A lysine on a surface loop stands out at this site on a CYTH domain-containing protein from the Terrabacteria group. It offers a positive charge near two tyrosines, alongside a stretch rich in leucine and isoleucine. Our binder is a 120-residue nanobody. Every structure and binding change here comes from computer predictions of the interface, not from measurement.

Target sequence: MLIVEVGFKLDKNLEYYDRILKTNGLENDFNCETHDIYYTKYDLNGLTENEMKQKCIRLRNINFKEGYRVENKLLDSLNIDFVSEDEFLDFEIKLKDNGYLKVFDTKKKDHHYYKGGMNTKVQLQEINDIGLLVYLDNADYYNLPLEEQRNKLIDELNSYGFDFKYTDLGLDKLRTLYYKEEKYSKNQNG

Starting nanobody: QVQLQESGGGLVQAGGSLRLSCAASGSTSGIEAMGWYRQAPGKEREFVAGIIDESITLYADSVKGRFTISRDNDTVYLQMNSLKPEDTAVYYCAAVAPDPENPLLFEPYWGQGTQVTVSS

Modelled complex:
């Protein structure tokens, strides 16, 4: 099952959008903080967002607990949550020995909201060096073609008052982090 | 194109061991990663273990400490120790290699699977 994942950059603060979501009947589910560190052995210049995702290994620490989760998009992420500092350092040595070097890292704060028995989920992400993003997921759309899913998600966000235009594209998160410039993604998944 | 052939499956008693092998053939020079997935009846396919290049190993929590993945050129192995009935599944080999039509992208390739049955 293919699902659209796009992030739309927001121009106001978290408090503003938290109020909009609550006024529209969404409830806060949980919040978390994440530190992501990206490693690669490849030249990333000129790559698309999807190509960058495939060529990076991500170490993800959630809520700043002990340890990191190791993820590779092509092998379905392996979650090694709560590994010790020594295990993390040993893994970094293995990466370096195989030519993988840190290219960037980021910290983010996620606020999760739901509506309709968890069919509708909204996520507000404050990402260091990028800004505030919103993601919407709605299980009612999963059986639709990807472009129609995207259009439904945009329409739903606008019904809440987010004021997106259909010509706006989602943000290319990795490309933005790498070039330190805002980019839009093309919402095509194969 | 990459073709994958698994071997080494079978019936084993709980607490026993098996070693799975998967040989890659065809256009194998660009294989970036190899790994093992499994699927029990009525369940979704799940990741078991993976190896990036020839030494960066990854394991699912459910098999960590019991299973060991290793790779020798175009062949990947899964040593499975202390087997449990819940390890019963069809085990699939996977490889990740450049897409022939767009070599900047990687594509997954799958084997046909090998049955592992762990009896109590």
């Amino acid at each position: 099952m293919l699902i659209v994942e796009v992030g739309f950059k927001l121009d106001k603060n978290l408090e503003y959008y938290d109020r909009i979501l609550k006024t529209n009947g969404l409830e806060n589910d949980f919040n978390c903080e994440t530190h992501d560190i990206y490693y690669t052995k490849y030249d990333l210049n000129g790559l698309t967002e999807n190509e960058m995702k495939q060529k990076c290994i991500r170490l993800r620490n959630i809520n700043f607990k002990e340890g990191y989760r190791v993820e590779n998009k092509l092998l379905d992420s392996l979650n090694i949550d709560f590994v010790s500092e020594d295990e993390f350092l040993d893994f970094e040595i293995k990466l370096k020995d195989n030519g993988y070097l840190k290219v960037f890292d980021t910290k983010k704060k996620d606020h999760h909201y739901y509506k309709g028995g968890m069919n509708t989920k909204v996520q507000l992400q404050e990402i260091n060096d990028i800004g505030l993003l919103v993601y919407l997921d709605n299980a009612d759309y999963y059986n639709l073609p990807l472009e129609e899913q995207r259009n439904k998600l945009i329409d739903e966000l606008n019904s809440y008052g987010f004021d997106f235009k259909y010509t706006d594209l989602g943000l290319d998160k990795l490309r933005t982090l790498y070039y330190k410039e805002e980019k839009y993604s093309k919402n095509q998944n194969g | 194109q990459v073709q994958l052939q698994e071997s080494g499956g079978g019936l084993v008693q709980a607490g026993g061991s098996l070693r799975l092998s998967c040989a890659a053939s065809g256009s194998t020079s660009g294989i970036e990663a190899m790994g093992w997935y499994r699927q029990a009846p009525g369940k979704e396919r799940e990741f078991v273990a993976g190896i990036i290049d020839e030494s960066i190993t990854l394991y699912a929590d459910s098999v960590k400490g019991r299973f060991t993945i290793s790779r020798d050129n175009d062949t990947v192995y899964l040593q499975m120790n202390s087997l449990k009935p819940e390890d019963t599944a069809v085990y699939y080999c996977a490889a990740v290699a450049p897409d022939p039509e767009n070599p900047l992208l990687f594509e997954p390739y799958w084997g046909q699977g090998t049955q592992v049955t762990v009896s109590s």

Numbering is sequential along each chain, with no antibody scheme, and residues are the nanobody's unless marked as the target's. At the start, Glu32 in CDR1 and Asp53 in CDR2 form salt bridges with that lysine, the target's Lys41. CDR2 also covers hydrophobic surface around target Phe91, while CDR3 lies along the target helix bearing Glu51, Gln54 and Lys55.

## Design 1

Tyr59→Asn leaves predicted affinity about level. The CDR2 tyrosine has no steady contact, whereas the asparagine hydrogen-bonds through its backbone to target Asp81, and Lys64 gains a salt bridge there. But Phe47 loses target Leu78 and Leu58 loses target Phe91, so the gains and losses may cancel. The starting design remains the current lead.

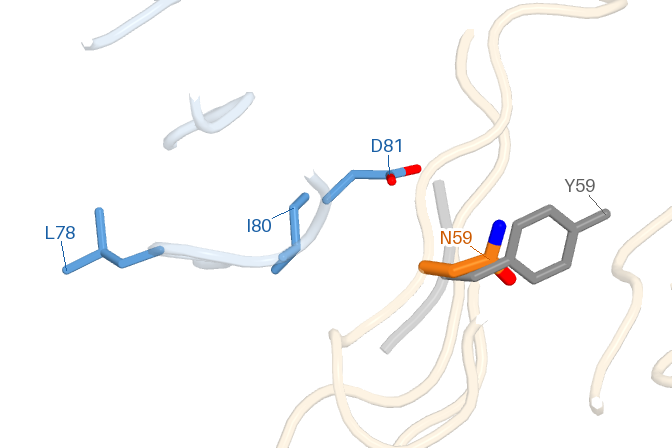
Tyr59→Asn, with the old side chain gray, the new one orange and target Leu78, Ile80 and Asp81 blue. In every panel, a dashed line is a polar contact in that particular model; the text follows the consensus of the predictions, so the two can differ.

## Design 2

Ala33→Phe is predicted to improve binding. In CDR1, alanine reaches only target Leu75, while the ring spans Leu75 and Leu78, probably burying more hydrophobic surface. Ile56 also picks up target Lys94. This becomes the current lead.

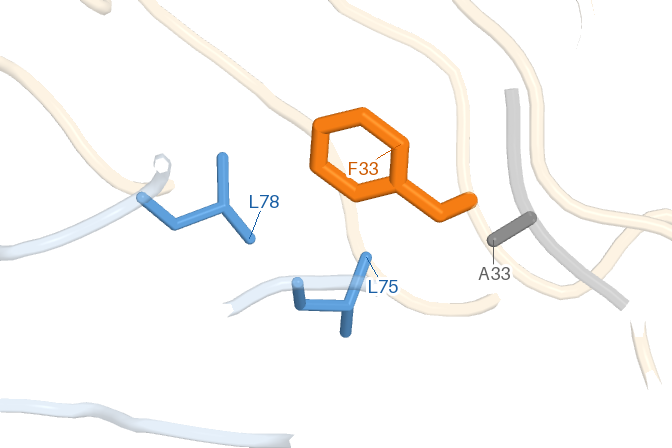
Ala33→Phe beside target Leu75 and Leu78.

## Design 3

With Asp53→Asn, Tyr59→Arg, Pro103→Asp and Leu104→Phe, predicted affinity falls. Neutral Asn53 reduces the salt bridge with target Lys41 to a hydrogen bond and lets go of target Tyr100. Arg59 finds no steady partner. In CDR3, Phe104 keeps leucine's packing, but the backbone bond to target Lys55 shifts to Asp103. No single culprit is isolated, and all four are dropped.

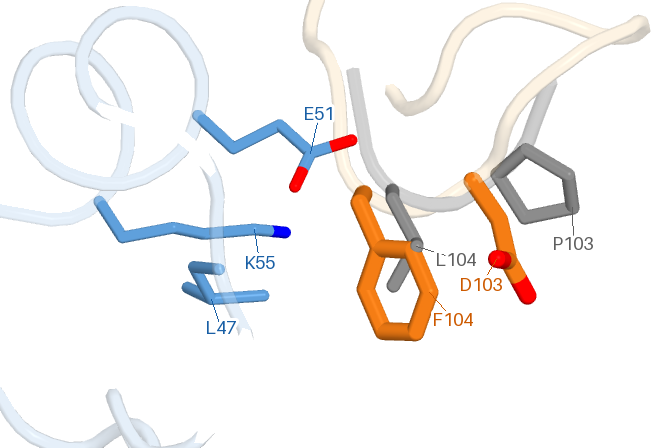
Leu104→Phe and Pro103→Asp near target Leu47, Glu51 and Lys55.

## Design 4

Ile56→Arg scores far below the current lead, with no reliable model of the complex. The CDR2 isoleucine nestles among the target's Phe91, Lys94, Leu95, Asn98 and Tyr100. A long, positive side chain probably suits this largely nonpolar niche poorly, especially beside a lysine. Isoleucine stays.

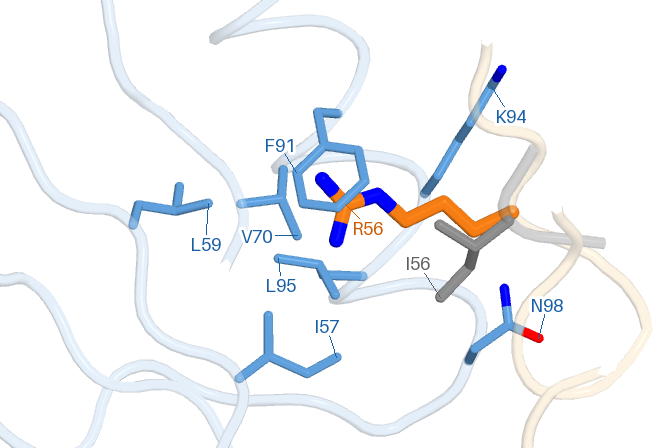
Ile56→Arg, overlaid on the earlier pose, among target Phe91, Lys94, Leu95 and Asn98.

## Design 5

Together, Asp53→Trp, Thr57→Glu, Leu58→Ile and Phe106→Val are predicted to be very harmful. The complex is too uncertain to read new contacts. Thr57 only grazes the target, but the others matter more visibly in the current lead: Asp53 pairs with target Lys41, Leu58 rests on target Val70, Ile80 and Phe91, and Phe106 on target Tyr42 and Leu74. Disturbing any could contribute, and none of the substitutions is kept.

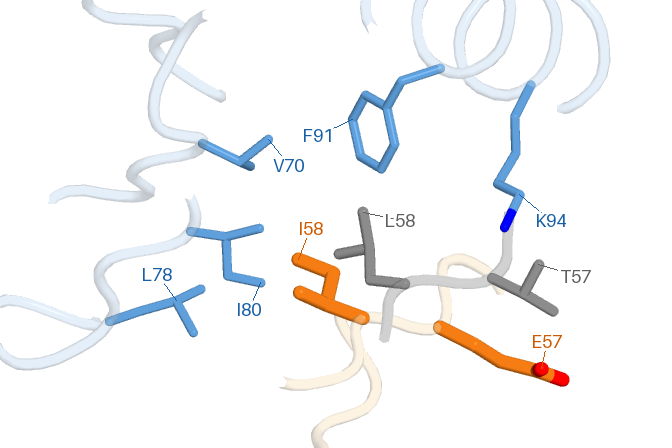
Leu58→Ile and Thr57→Glu near target Val70, Ile80, Phe91 and Lys94.

## Design 6

Predicted affinity falls sharply with Asp53→Trp and Val96→Ala. Tryptophan leans on target Lys41 but loses the salt bridge and the hydrogen bond to target Tyr100. Glu32 loses its salt bridge too, suggesting that the bulky ring disrupts this polar cluster. In CDR3, the smaller Ala96 holds target Leu74 but gives up Leu75. The pair is discarded.

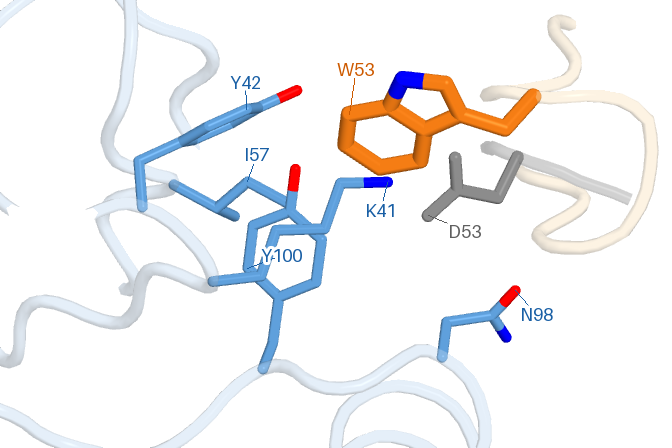
Asp53→Trp among target Lys41, Tyr42, Asn98 and Tyr100.

## Design 7

Glu32→Asp, Phe33→Ser, Pro103→Gly and Leu104→Gly are jointly predicted to impair binding. Asp32 keeps a hydrogen bond to target Tyr42 without the salt bridge to Lys41. Ser33 abandons target Leu75 and Leu78, Gly104 abandons target Leu47, Glu51 and Lys55, and position 103 remains marginal. Lost packing is a plausible cause, and the current lead stands.

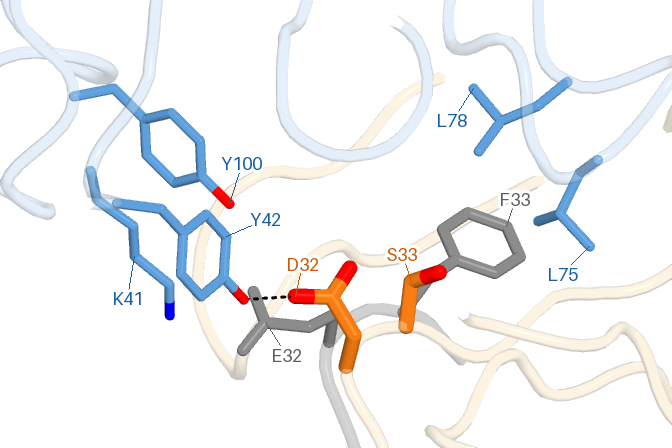
Glu32→Asp and Phe33→Ser with target Lys41, Tyr42, Leu75 and Leu78.

## Design 8

The design with Ile52→Asp and Phe106→Leu is predicted to bind far worse, and its placement on the target is uncertain. Ile52 in CDR2 normally packs against target Ile57 and Tyr100, where burying a carboxylate would probably be costly. Leucine at least keeps position 106 hydrophobic, though this design cannot separate the two effects. Neither is adopted.

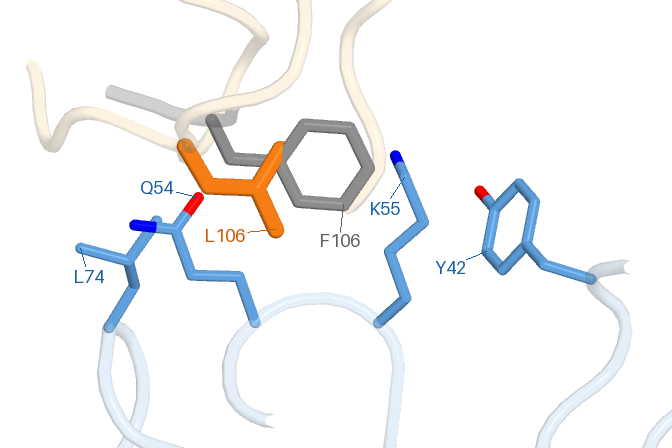
Phe106→Leu, superposed on the earlier pose, near target Tyr42, Gln54, Lys55 and Leu74.

## Design 9

Phe33→Tyr with Leu58→Glu is predicted to impair binding severely. Tyrosine preserves the packing on target Leu75 and Leu78. Glu58 retains target Phe91 but loses Val70 and Ile80, so a charge on this oily patch is the likelier problem. Both are set aside.

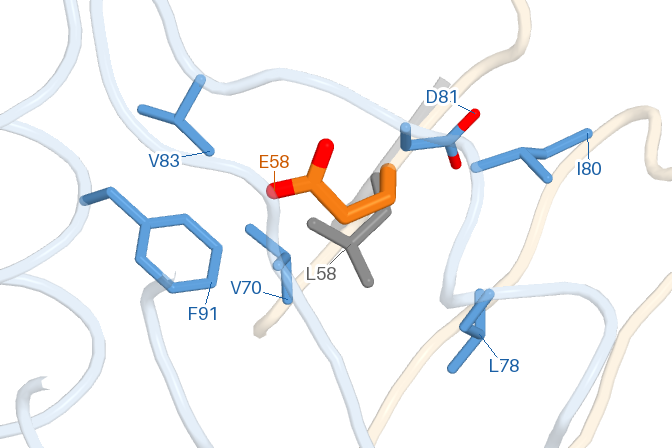
Leu58→Glu facing target Val70, Ile80, Asp81 and Phe91.

## Design 10

When Asp53→Glu accompanies Pro108→Leu, predicted affinity rises. Glutamate keeps the same bonds to target Lys41 and Tyr100. In CDR3, proline's packing on target Leu74 gives way to light contact with Leu74 and Leu75, and Lys64 loses a salt bridge to target Glu87. These contacts don't explain the gain, but the design is now the current lead.

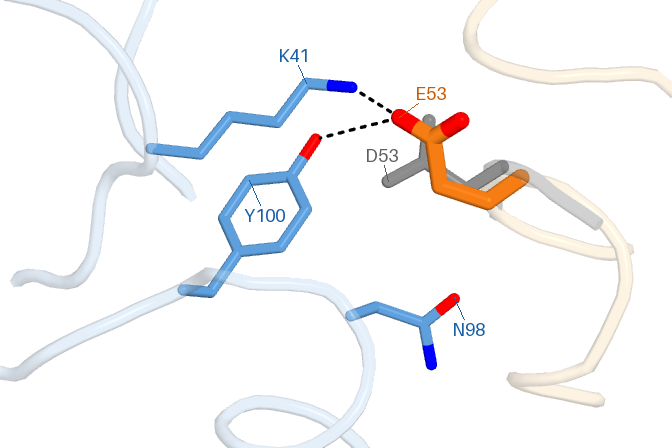
Asp53→Glu beside target Lys41, Asn98 and Tyr100.

## Design 11

Asn102→Tyr plus Leu105→Ser scores below the current lead. Tyr102 finds no steady contact, and Ser105 only brushes target Glu51, where leucine packs. Farther away, Phe33 and Leu58 both slip off target Leu78, so the cost may lie partly outside CDR3. Neither substitution carries forward.

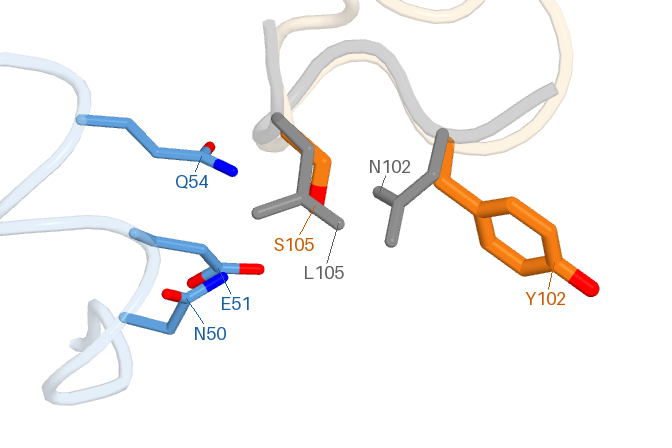
Leu105→Ser and Asn102→Tyr near target Asn50, Glu51 and Gln54.

## Design 12

The combination of Leu58→Phe, Val96→Leu, Leu104→Met and Leu105→Gly is predicted to be harmful. Phe58 keeps most of leucine's partners but misses target Leu78, and Leu96 trades target Leu75 for Leu74. Met104 and Gly105 stop packing on target Glu51, although new hydrogen bonds form along that helix. Shape may matter as much as hydrophobicity here. The current lead is unchanged.

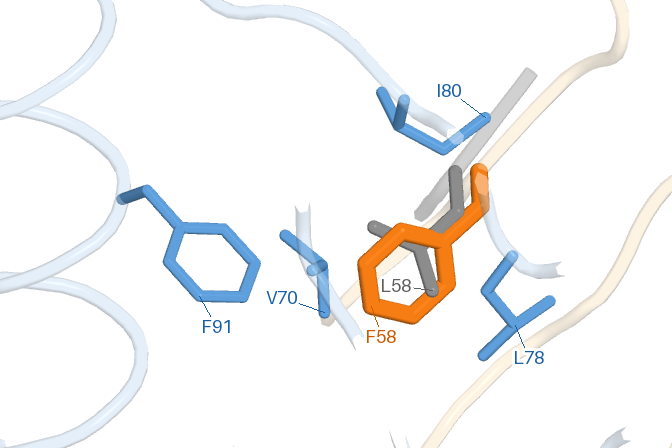
Leu58→Phe against target Val70, Leu78, Ile80 and Phe91.

## Design 13

Glu32→Asp, Glu53→Ser, Leu105→Gly and Phe106→Leu together are predicted to improve binding. Asp32 takes over the salt bridge to target Lys41. Ser53 hydrogen-bonds to that lysine and packs on target Asn98, which gains bonds from the backbones of Glu54 and Ser55. Gly105 gives up packing on target Glu51, while Leu106 adds packing on target Gln54 to that on Tyr42 and Lys55.

Smaller side chains may let the loops settle closer, though no substitution can be credited alone. Three of them appeared in lower-scoring designs, a reminder that a combination says little about each member. This design becomes the current lead.

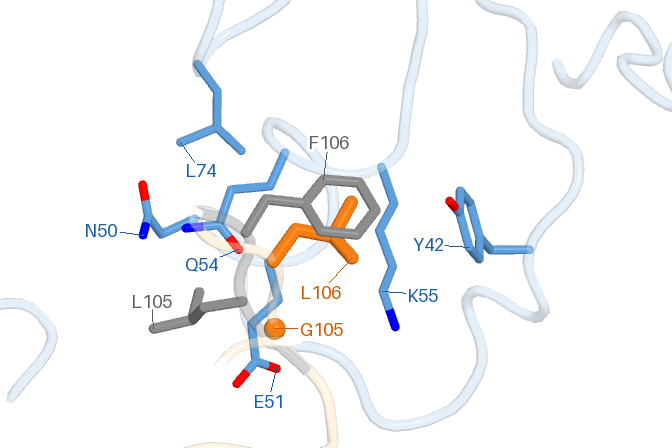
Phe106→Leu and Leu105→Gly near target Tyr42, Glu51, Gln54 and Lys55.

## Design 14

Asp32→Tyr and Leu104→Arg make predicted affinity fall steeply. Arg104 gains a salt bridge to target Glu51 and a hydrogen bond to the backbone of target Gly46. Tyr32, however, forfeits the bonds to target Lys41 and Tyr100, and Leu106 loses target Tyr42. The new charge pair apparently cannot cover those losses, so both substitutions are dropped.

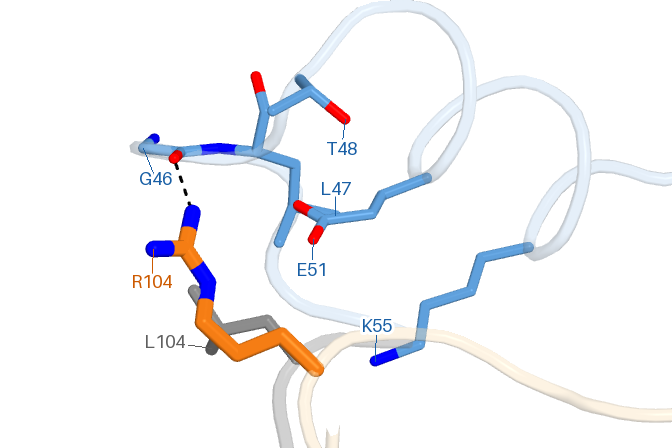
Leu104→Arg beside target Gly46, Leu47, Glu51 and Lys55.

## Design 15

Glu54→Asn with Ser55→Asn is predicted to be harmless, with no real gain. Both CDR2 positions lose their backbone bonds to target Asn98, though Asn55 still hydrogen-bonds to it. Ser53 loses its bond to target Lys41. This turn seems tolerant, and the current lead stays.

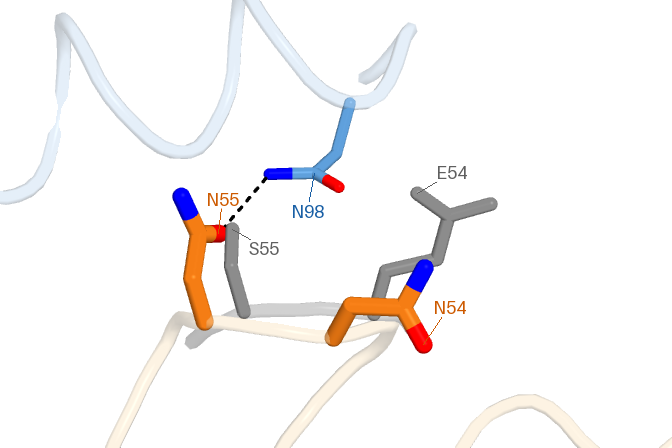
Ser55→Asn and Glu54→Asn next to target Asn98.

## Design 16

Glu54→Gln scores about even with the current lead. The backbone bonds to target Asn98 again disappear, as does Ser53's bond to target Lys41, while Asp61 no longer sits near the like-charged target Asp81. The charge at position 54 appears dispensable, but the substitution is not kept.

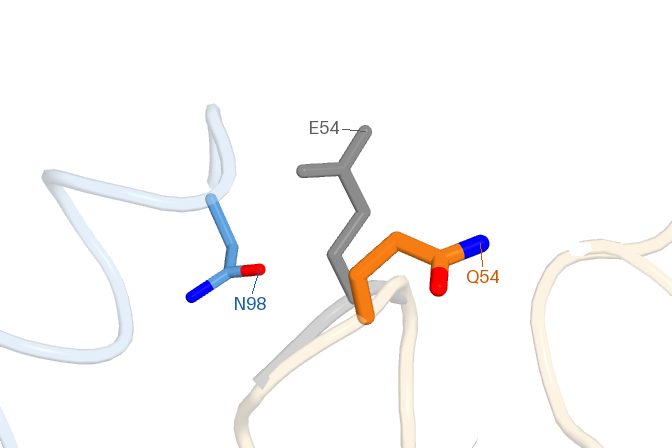
Glu54→Gln next to target Asn98.

## Design 17

With Ser53→Tyr and Leu108→Glu, the nanobody is predicted to bind much worse, and no dependable pose emerges. Tyrosine may crowd the space serine occupies between target Lys41 and Asn98, echoing the tryptophan designs. Glutamate replaces a hydrophobic partner of target Leu74 with a charge. Either could be responsible, and both are left behind.

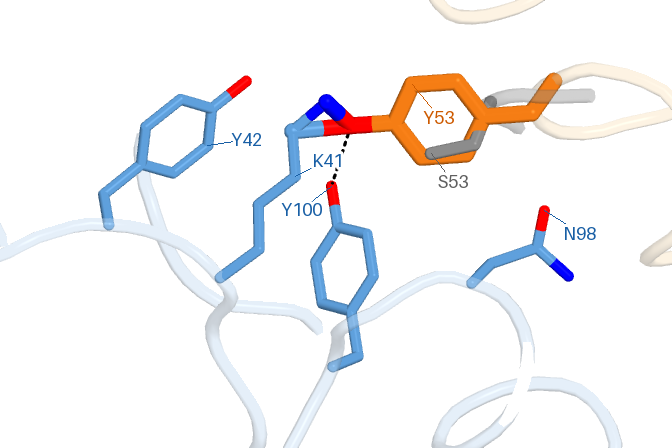
Ser53→Tyr among target Lys41, Tyr42, Asn98 and Tyr100.

## What the target wants

Design 13 is the best overall, scoring far above the start with a confidently predicted interface. It carries Glu32→Asp, Ala33→Phe, Asp53→Ser, Leu105→Gly, Phe106→Leu and Pro108→Leu.

Final nanobody: QVQLQESGGGLVQAGGSLRLSCAASGSTSGIDFMGWYRQAPGKEREFVAGIISESITLYADSVKGRFTISRDNDTVYLQMNSLKPEDTAVYYCAAVAPDPENPLGLELYWGQGTQVTVSS

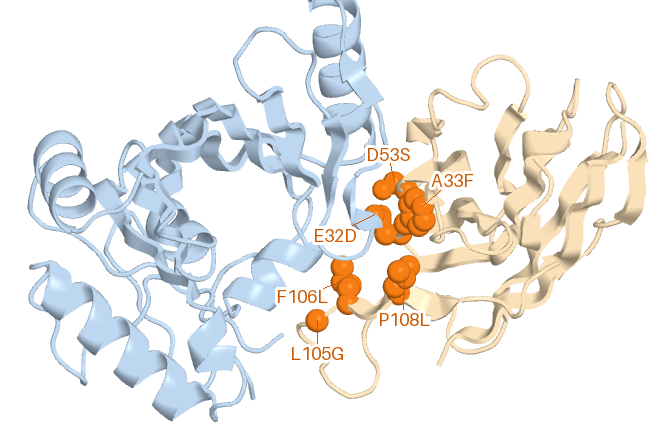
The final complex, with the target pale blue, the nanobody pale orange and side chains that differ from the start as orange spheres.

The predictions favor an acidic partner for target Lys41, here Asp32, supported by a non-aromatic polar residue such as Ser53. They favor phenylalanine at 33 against the target's Leu75 region, the only gain traced to a single substitution. Ile52, Ile56 and Leu58 carry the hydrophobic contact from target Ile57 across to Ile80 and Phe91, helped by framework Phe47 on target Leu78 and Tyr37's hydrogen bond to the target Leu75 backbone.

In CDR3, the favored arrangement puts Val96 and Leu108 by target Leu74, Leu104 on target Leu47, and Leu106 against target Tyr42, Gln54 and Lys55. Position 105 can do without a side chain in this setting, and CDR2 positions 54, 55 and 59 tolerate the neutral polar swaps tried.

The predictions argue against charge at 56 and, with evidence only from combinations, against charge at 52, 58 or 108 and aromatic rings at 32 or 53. They give no reason to trade hydrophobic packing for extra polar bonds.